# Fitting a minibinder to an acidic, aromatic surface

How does a small helical protein grip a surface crowded with carboxylates? Acidic side chains are comfortable in water, and covering them costs energy unless something replaces that water. Our target, a DUF6985 domain-containing protein from Gammaproteobacteria, posed this problem at a site where acids lay among aromatic rings. Every structure and binding outcome here came from computation, not experiment.

The target: MKLAIGNIVFTKVKSEYDEEWYDWLSSELSIPFLNNSKLQIRLDFNDQELDEFKSELEKTLNNTLALDKGDREYLKEHLFAYYRDFVLDVGEECLEDMPAQENEDDIFEFVHISSLSISRSSITEEFFCQFIGGCDWEIEHGISISFKDGKNLAKVGGYGHINNSDAYADKSMDKYIYYGNIVKTYAAE

The starting binder, with three helices: MSREFFRRYVEKADNSDTLFAVFHRVISHIARAHGTSHLPPGEFDAAEDQFLEARAEYLAERR

This is the structural model for those sequences.
Amino acid sequence: MKLAIGNIVFTKVKSEYDEEWYDWLSSELSIPFLNNSKLQIRLDFNDQELDEFKSELEKTLNNTLALDKGDREYLKEHLFAYYRDFVLDVGEECLEDMPAQENEDDIFEFVHISSLSISRSSITEEFFCQFIGGCDWEIEHGISISFKDGKNLAKVGGYGHINNSDAYADKSMDKYIYYGNIVKTYAAE
Amino acid sequence: MSREFFRRYVEKADNSDTLFAVFHRVISHIARAHGTSHLPPGEFDAAEDQFLEARAEYLAERR
């Protein structure tokens, strides 16, 4: 079963995790935010929601594909905060093959995005794209990077909720991008 | 969701993805089945605890 949203065709396929579940996946697309690496985009919606939110999904998809080098540069501060929070909590000696980083300049090189999804907060009713993958400093919890409307950086951290207001059931938490135990960063104005 | 429910997915975490990538994909499917894109924080945390318990049981069986 296929669905077009803007110029992107999505196919309903069986989930790799359970044969009774399905995913809505695009073809592999060149993703400018990831230096034109190719990924499928996944829509985390049921069939009724895809019909209901088609216009909002198209906008979010277009914004996501417009994220670029400038958005990656802005991201580095927040990625380094996540790295720094880990190091302060457990120590540099817990880094196996990753060389310690003194600043944010190269931090994105240790991030390995493998998945891109679109979803909607049931609390704020806003749409997000979410880049998900691994990072070399936090192997178990990996990394998730969310942009509100596919445009404004909203959350950086390990795998989790798409924004901080969902994660804490508190809208005031959306002022943070990275919210760690020791290190915190703030959304830009 | 119970630790028995999660046991079938824990093996996939060893073989293909980071530990929490599998958990989040499973939770996304469950939320979508209930007409939401996400679980409430309390339900999410409880499900995560059950997933981690299932993983601990799985690893203990492999020792």

A script edited the best design so far, which we will call the parent. Edits always refer to binder residues, and the partners they touched belong to the target.

## The helices and their connecting loops

The first candidate changed arginine 32 to methionine. From helix 2, the arginine had formed salt bridges with target Asp23 and Asp44, hydrogen-bonded to the Tyr22 backbone, and lain against Phe45 and Asn46. This candidate was predicted to bind more weakly. It could not be placed reliably, so the lost charge pairing was only a plausible cause.

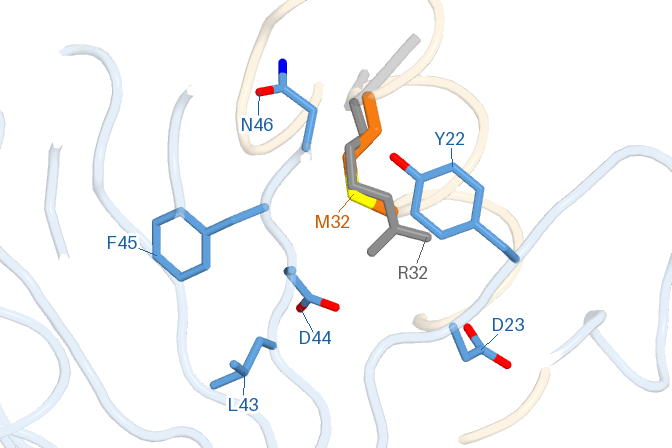
Arginine 32 to methionine near target Asp23 and Asp44, with the old side chain gray, the new one orange and target residues blue. Only one of the repeated predictions is pictured each time, with dashes for its possible hydrogen bonds; the text goes by what most predictions agree on, which may be fewer bonds.

Next came aspartate 17 to glutamate, in the first loop, where the aspartate had no lasting partner. Predicted binding was essentially unchanged, and the parent stayed. The longer acid found no partner either.

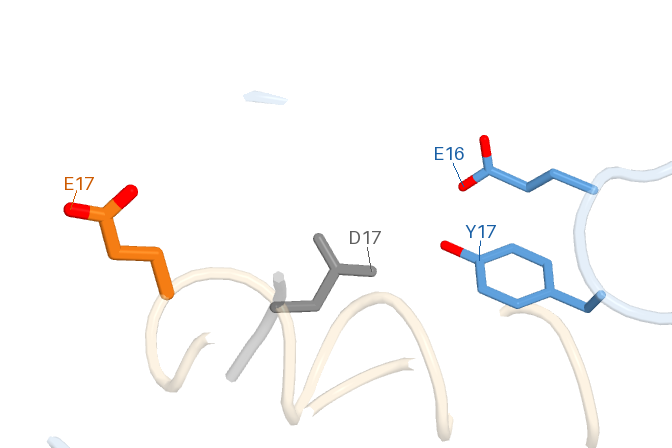
Aspartate 17 to glutamate, with target Glu16 and Tyr17.

In helix 1, tyrosine 9 to tryptophan replaced a ring that hydrogen-bonded to target Asp18 and rested against Trp21. The model predicted weaker binding and gave no trustworthy arrangement. Perhaps the larger ring, lacking a hydroxyl, fitted this spot poorly.

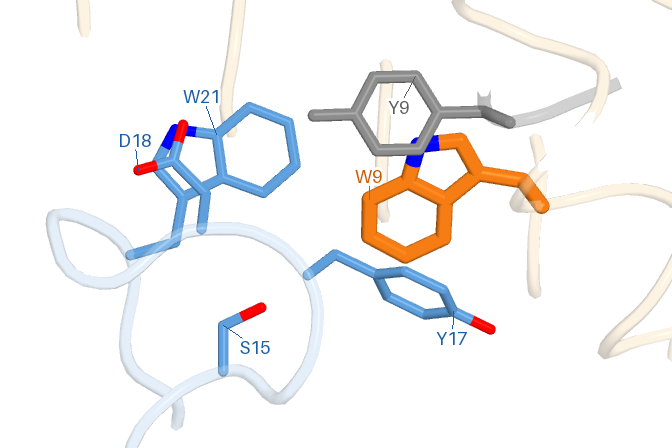
Tyrosine 9 to tryptophan beside target Tyr17, Asp18 and Trp21.

Another candidate combined arginine 8 to histidine, lysine 12 to aspartate, phenylalanine 20 to leucine and phenylalanine 44 to leucine. The arginine had grazed target Asp18, and the lysine had met Glu16 and Tyr17. Binder Phe20 had covered Glu140, His141 and Tyr159, while binder Phe44 covered Gly160 and His161. The combination was predicted to bind more weakly. Its placement was uncertain, and no single edit could be blamed.

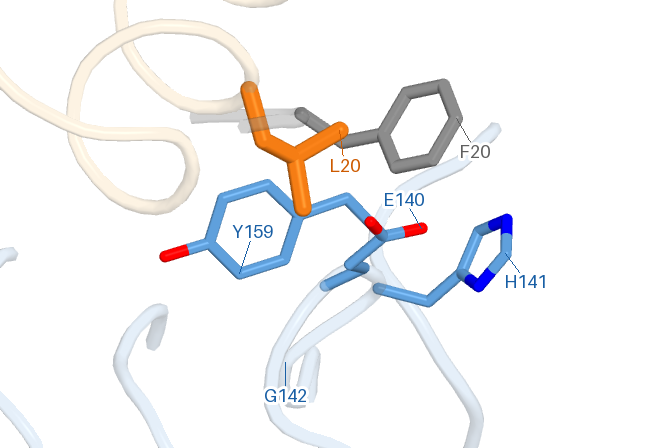
Phenylalanine 20 to leucine, overlaid on the parent's pose, near target Glu140, His141 and Tyr159.

Then came leucine 19 to arginine, arginine 32 to leucine, serine 37 to glutamate and histidine 38 to leucine. The old residues had touched, respectively, target Glu140, the Asp23 and Asp44 patch, Arg120 and His161. Predicted binding was far weaker. There was no dependable structure to interpret, though removing the charge at position 32 may again have contributed.

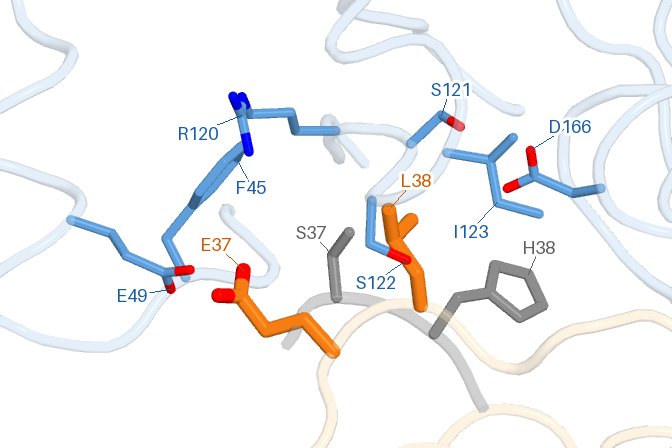
Serine 37 to glutamate and histidine 38 to leucine, overlaid on the parent's pose, near target Arg120 through Ile123.

Phenylalanine 44 to isoleucine removed the helix 3 ring lying over target Gly160 and His161. This candidate was predicted to bind about as tightly as the parent, which was retained. Isoleucine still reached His161, suggesting that a branched hydrocarbon could do much of the ring's work.

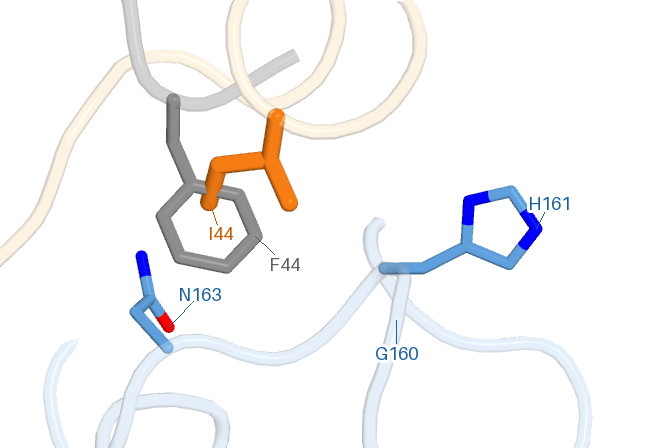
Phenylalanine 44 to isoleucine beside target Gly160 and His161.

Tyrosine 9 to lysine returned to the ring touching target Asp18 and Trp21. Binding was computed to be weaker. Lysine formed a salt bridge with Asp18 and hydrogen-bonded to the Tyr17 backbone, but missed Trp21. Complementary charge apparently did not repay the lost aromatic packing.

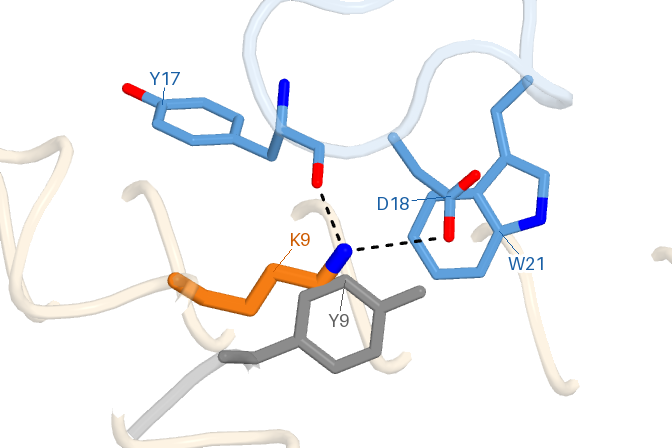
Tyrosine 9 to lysine among target Tyr17, Asp18 and Trp21.

Aspartate 17 to histidine revisited the loop position without a steady partner. The candidate was predicted to bind more tightly and became the parent. Histidine settled against target His112, and its backbone hydrogen-bonded to Ser114, while binder His24 gained a hydrogen bond to Tyr159. Since glutamate had made no difference, shedding negative charge or adding a ring probably mattered.

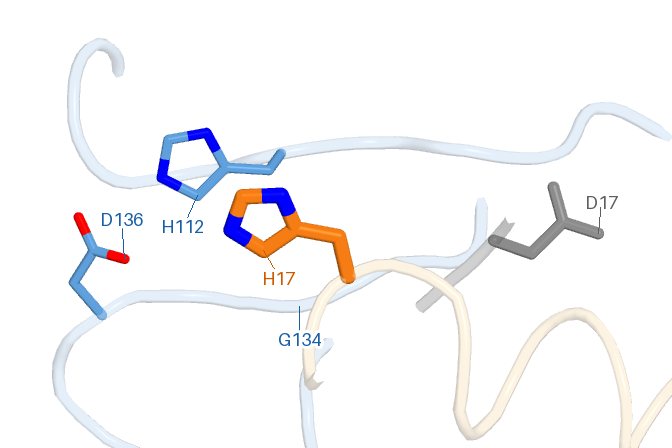
Aspartate 17 to histidine near target His112, Gly134 and Asp136, with the old binder overlaid on the new pose.

## Facing the target's acids and rings

The next candidate carried arginine 8 to threonine, serine 28 to aspartate, arginine 32 to glutamine and phenylalanine 44 to tryptophan. In this parent, the arginines paired with target Asp18 and Asp44, respectively; the serine brushed Arg42 and Asp44; and the phenylalanine covered Tyr159 through His161. The result was predicted to bind far more weakly. Both salt bridges vanished, and binder Asp28 sat close to target Asp44, although tryptophan still covered Gly160 and His161. Poorer charge matching was a likely explanation for the group.

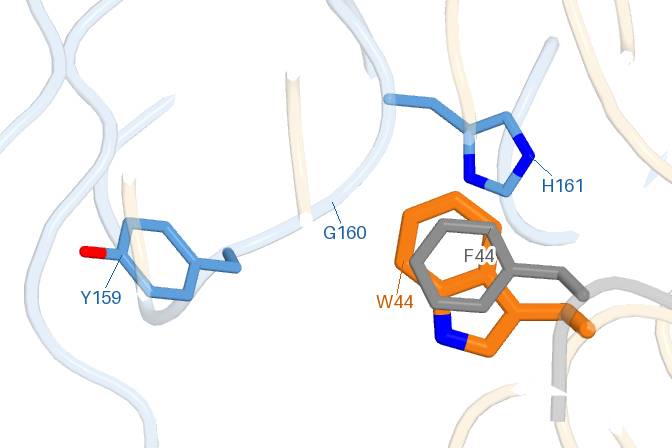
Phenylalanine 44 to tryptophan beside target Tyr159, Gly160 and His161.

Tyrosine 9 to alanine, arginine 25 to histidine, histidine 38 to glutamate and aspartate 45 to glutamate arrived together. The tyrosine had touched target Tyr17 and Trp21, and the arginine had paired with Asp23 beside Tyr17 and Arg42. The histidine had met Ile123, and the aspartate had skimmed His161. Modelled binding weakened. Binder His25 hydrogen-bonded to Asp23, and binder Glu38 bonded to His161 and Ile162 but approached acidic Asp166. Alanine lost Trp21, one possible cause among several.

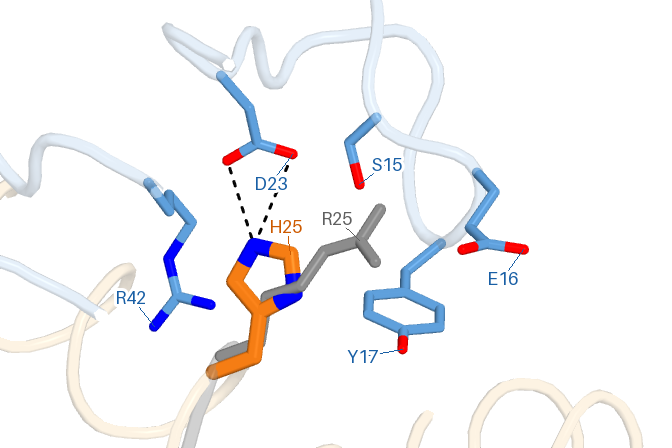
Arginine 25 to histidine near target Tyr17, Asp23 and Arg42.

Phenylalanine 51 to tyrosine added a hydroxyl to a helix 3 residue with no persistent target contact. This candidate was predicted to bind far more weakly. Tyrosine hydrogen-bonded to the target Glu140 backbone, but binder Phe20 lost Glu140, Arg8 lost its salt bridge and His17 lost its backbone bond. The new bond may have come with a costly shift of the interface.

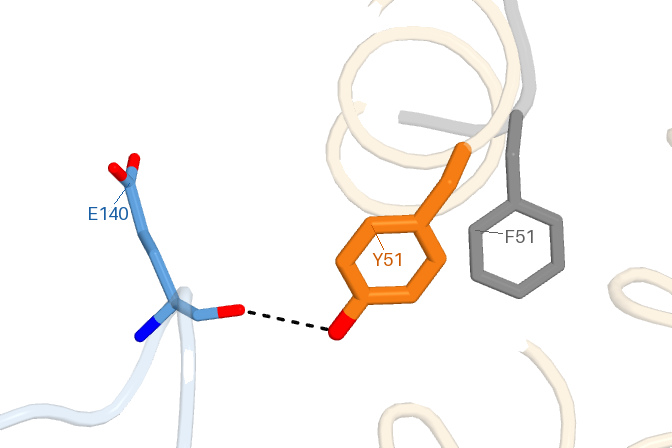
Phenylalanine 51 to tyrosine beside target Glu140.

Back in the first loop, serine 16 to arginine replaced a residue that only grazed target Gly134. Tighter binding was predicted, making this the new parent. Arginine formed salt bridges with Asp97 and Asp136 and lay against Ile139. Its length and positive charge seemed well suited to acids that serine had left unpaired.

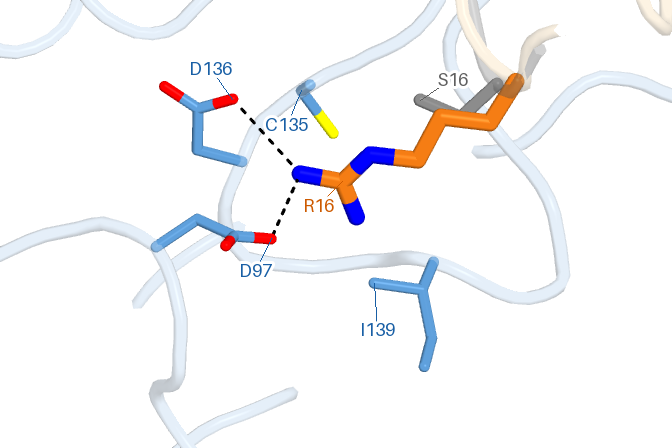
Serine 16 to arginine among target Asp97, Cys135, Asp136 and Ile139.

Arginine 8 to lysine then accompanied arginine 25 to histidine, histidine 38 to glutamate and aspartate 45 to glutamate. In that order, the old residues had brushed target Tyr17, paired with Asp23 beside Arg42, rested on Ile123 and skimmed His161. This candidate was predicted to bind more tightly, and all four edits were carried forward.

Binder Lys8 paired with Asp18, and binder His25 hydrogen-bonded to Asp23 while touching Tyr17 and Arg42. The glutamates made only glancing contact. A mostly neutral histidine might suit a spot beside a target arginine, but no edit was isolated. The three shared edits had earlier accompanied alanine at position 9, which cast suspicion on that alanine, although the parents differed.

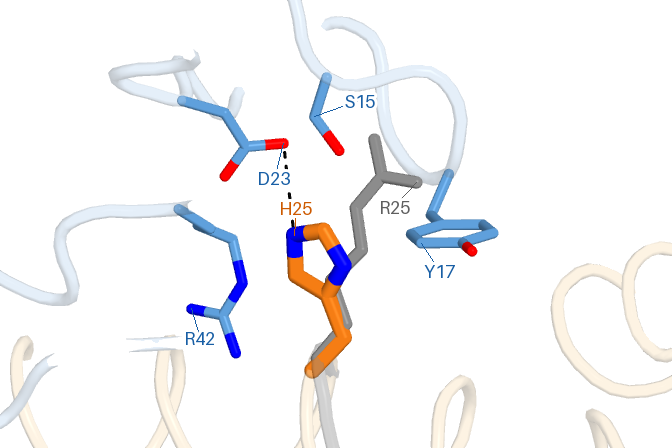
Arginine 25 to histidine with target Ser15, Tyr17, Asp23 and Arg42.

## The rim and the central helix

Phenylalanine 5 to lysine altered a helix 1 residue with no regular target partner. The prediction was for far weaker binding. The new lysine scarcely reached target Asp18, and binder Lys8 lost its salt bridge there. Repulsion between the lysines or disturbed packing within the binder was possible, but the contacts hardly explained so large a drop.

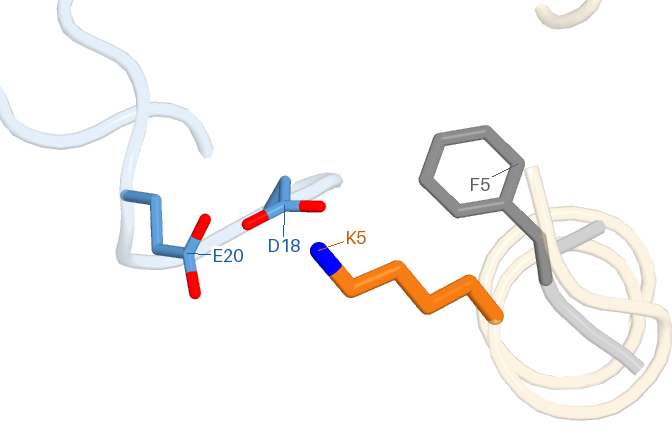
Phenylalanine 5 to lysine near target Asp18 and Glu20.

Another candidate joined serine 28 to tyrosine, histidine 29 to valine, arginine 32 to histidine and serine 37 to asparagine. Binder Ser28 and Arg32 had both engaged target Asp44. The histidine had hydrogen-bonded to Asp23 beside Trp21, and binder Ser37 to Ser122. It was predicted to bind far more weakly, with no convincing placement. Disrupting so much of the polar network at once probably cost it.

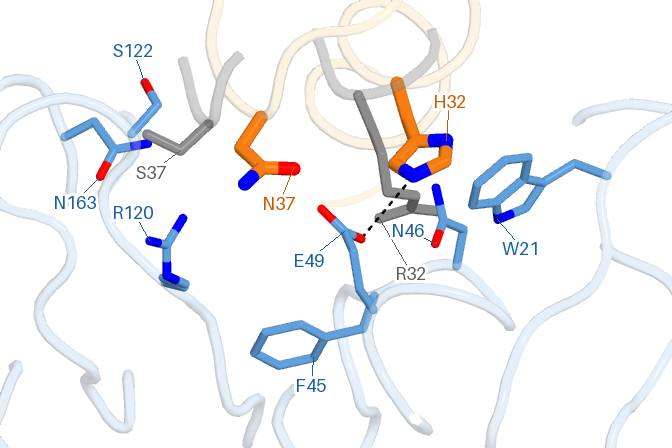
Arginine 32 to histidine and serine 37 to asparagine near target Phe45, Asn46, Arg120 and Ser122.

Phenylalanine 51 to tyrosine came up again, the ring still lacking a target partner. This time predicted binding held about level, and the parent was kept. Tyrosine made no steady contact, though binder Lys12 lost its bond to target Glu16. The edit's effect apparently depended on the surrounding design, but it helped in neither setting.

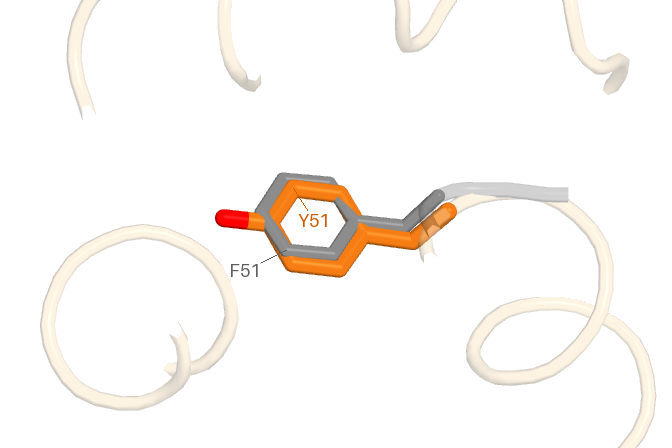
Phenylalanine 51 to tyrosine, with no target residue near enough to draw.

Tyrosine 9 to alanine, now alone, removed the ring that touched target Tyr17 and Trp21 and hydrogen-bonded to Asp18. The candidate was predicted to bind far more weakly. Alanine kept only Tyr17, and binder Lys8, Lys12 and Arg16 each lost a polar interaction. The tyrosine probably both supplied packing and helped position its neighbours.

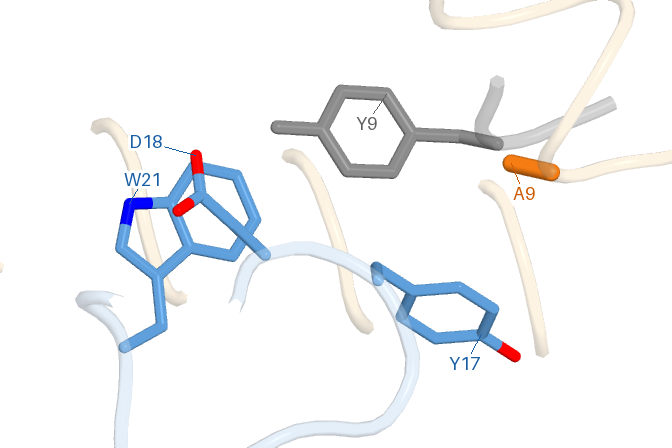
Tyrosine 9 to alanine beside target Tyr17, Asp18 and Trp21.

## The whole interface

The best design carried Lys8, Arg16, His17, His25, Glu38 and Glu45. It was predicted to bind far more tightly than the start, and its interface was modelled with confidence.

Its sequence: MSREFFRKYVEKADNRHTLFAVFHHVISHIARAHGTSELPPGEFEAAEDQFLEARAEYLAERR

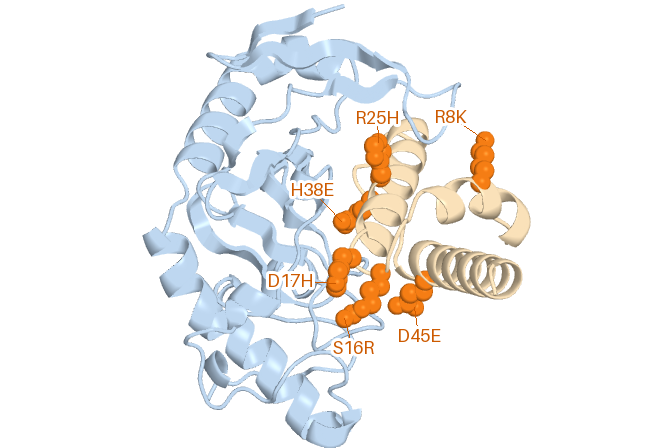
The final complex, with the target pale blue, the binder pale orange and side chains that differ from the start as orange spheres.

So what did this target want? The predictions favored positive side chains within reach of its acids: binder Arg16 at target Asp97 and Asp136, Arg32 at Asp44 and, less certainly, Lys8 at Asp18. Along helix 2, the favored design offered hydrogen-bonding groups, none tested alone: binder His24 to target Gln130 and Tyr159, His25 and His29 to Asp23, and Ser28 to Asp44. In the second loop, binder Ser37 bonded to target Ser122.

The predictions also favored particular rings. Tyrosine at binder position 9 outdid tryptophan, lysine and alanine, and histidine at 17 outdid an acid. Binder Phe20 covered the patch around target His141 and Tyr159, while position 44 accepted either phenylalanine or isoleucine.

They argued against replacing binder Tyr9, stripping the charge from Arg32 or putting lysine at position 5, and tentatively against an acid at 28. Even binder Phe5 and Phe51, which had no steady contact with the target, were best left as they were.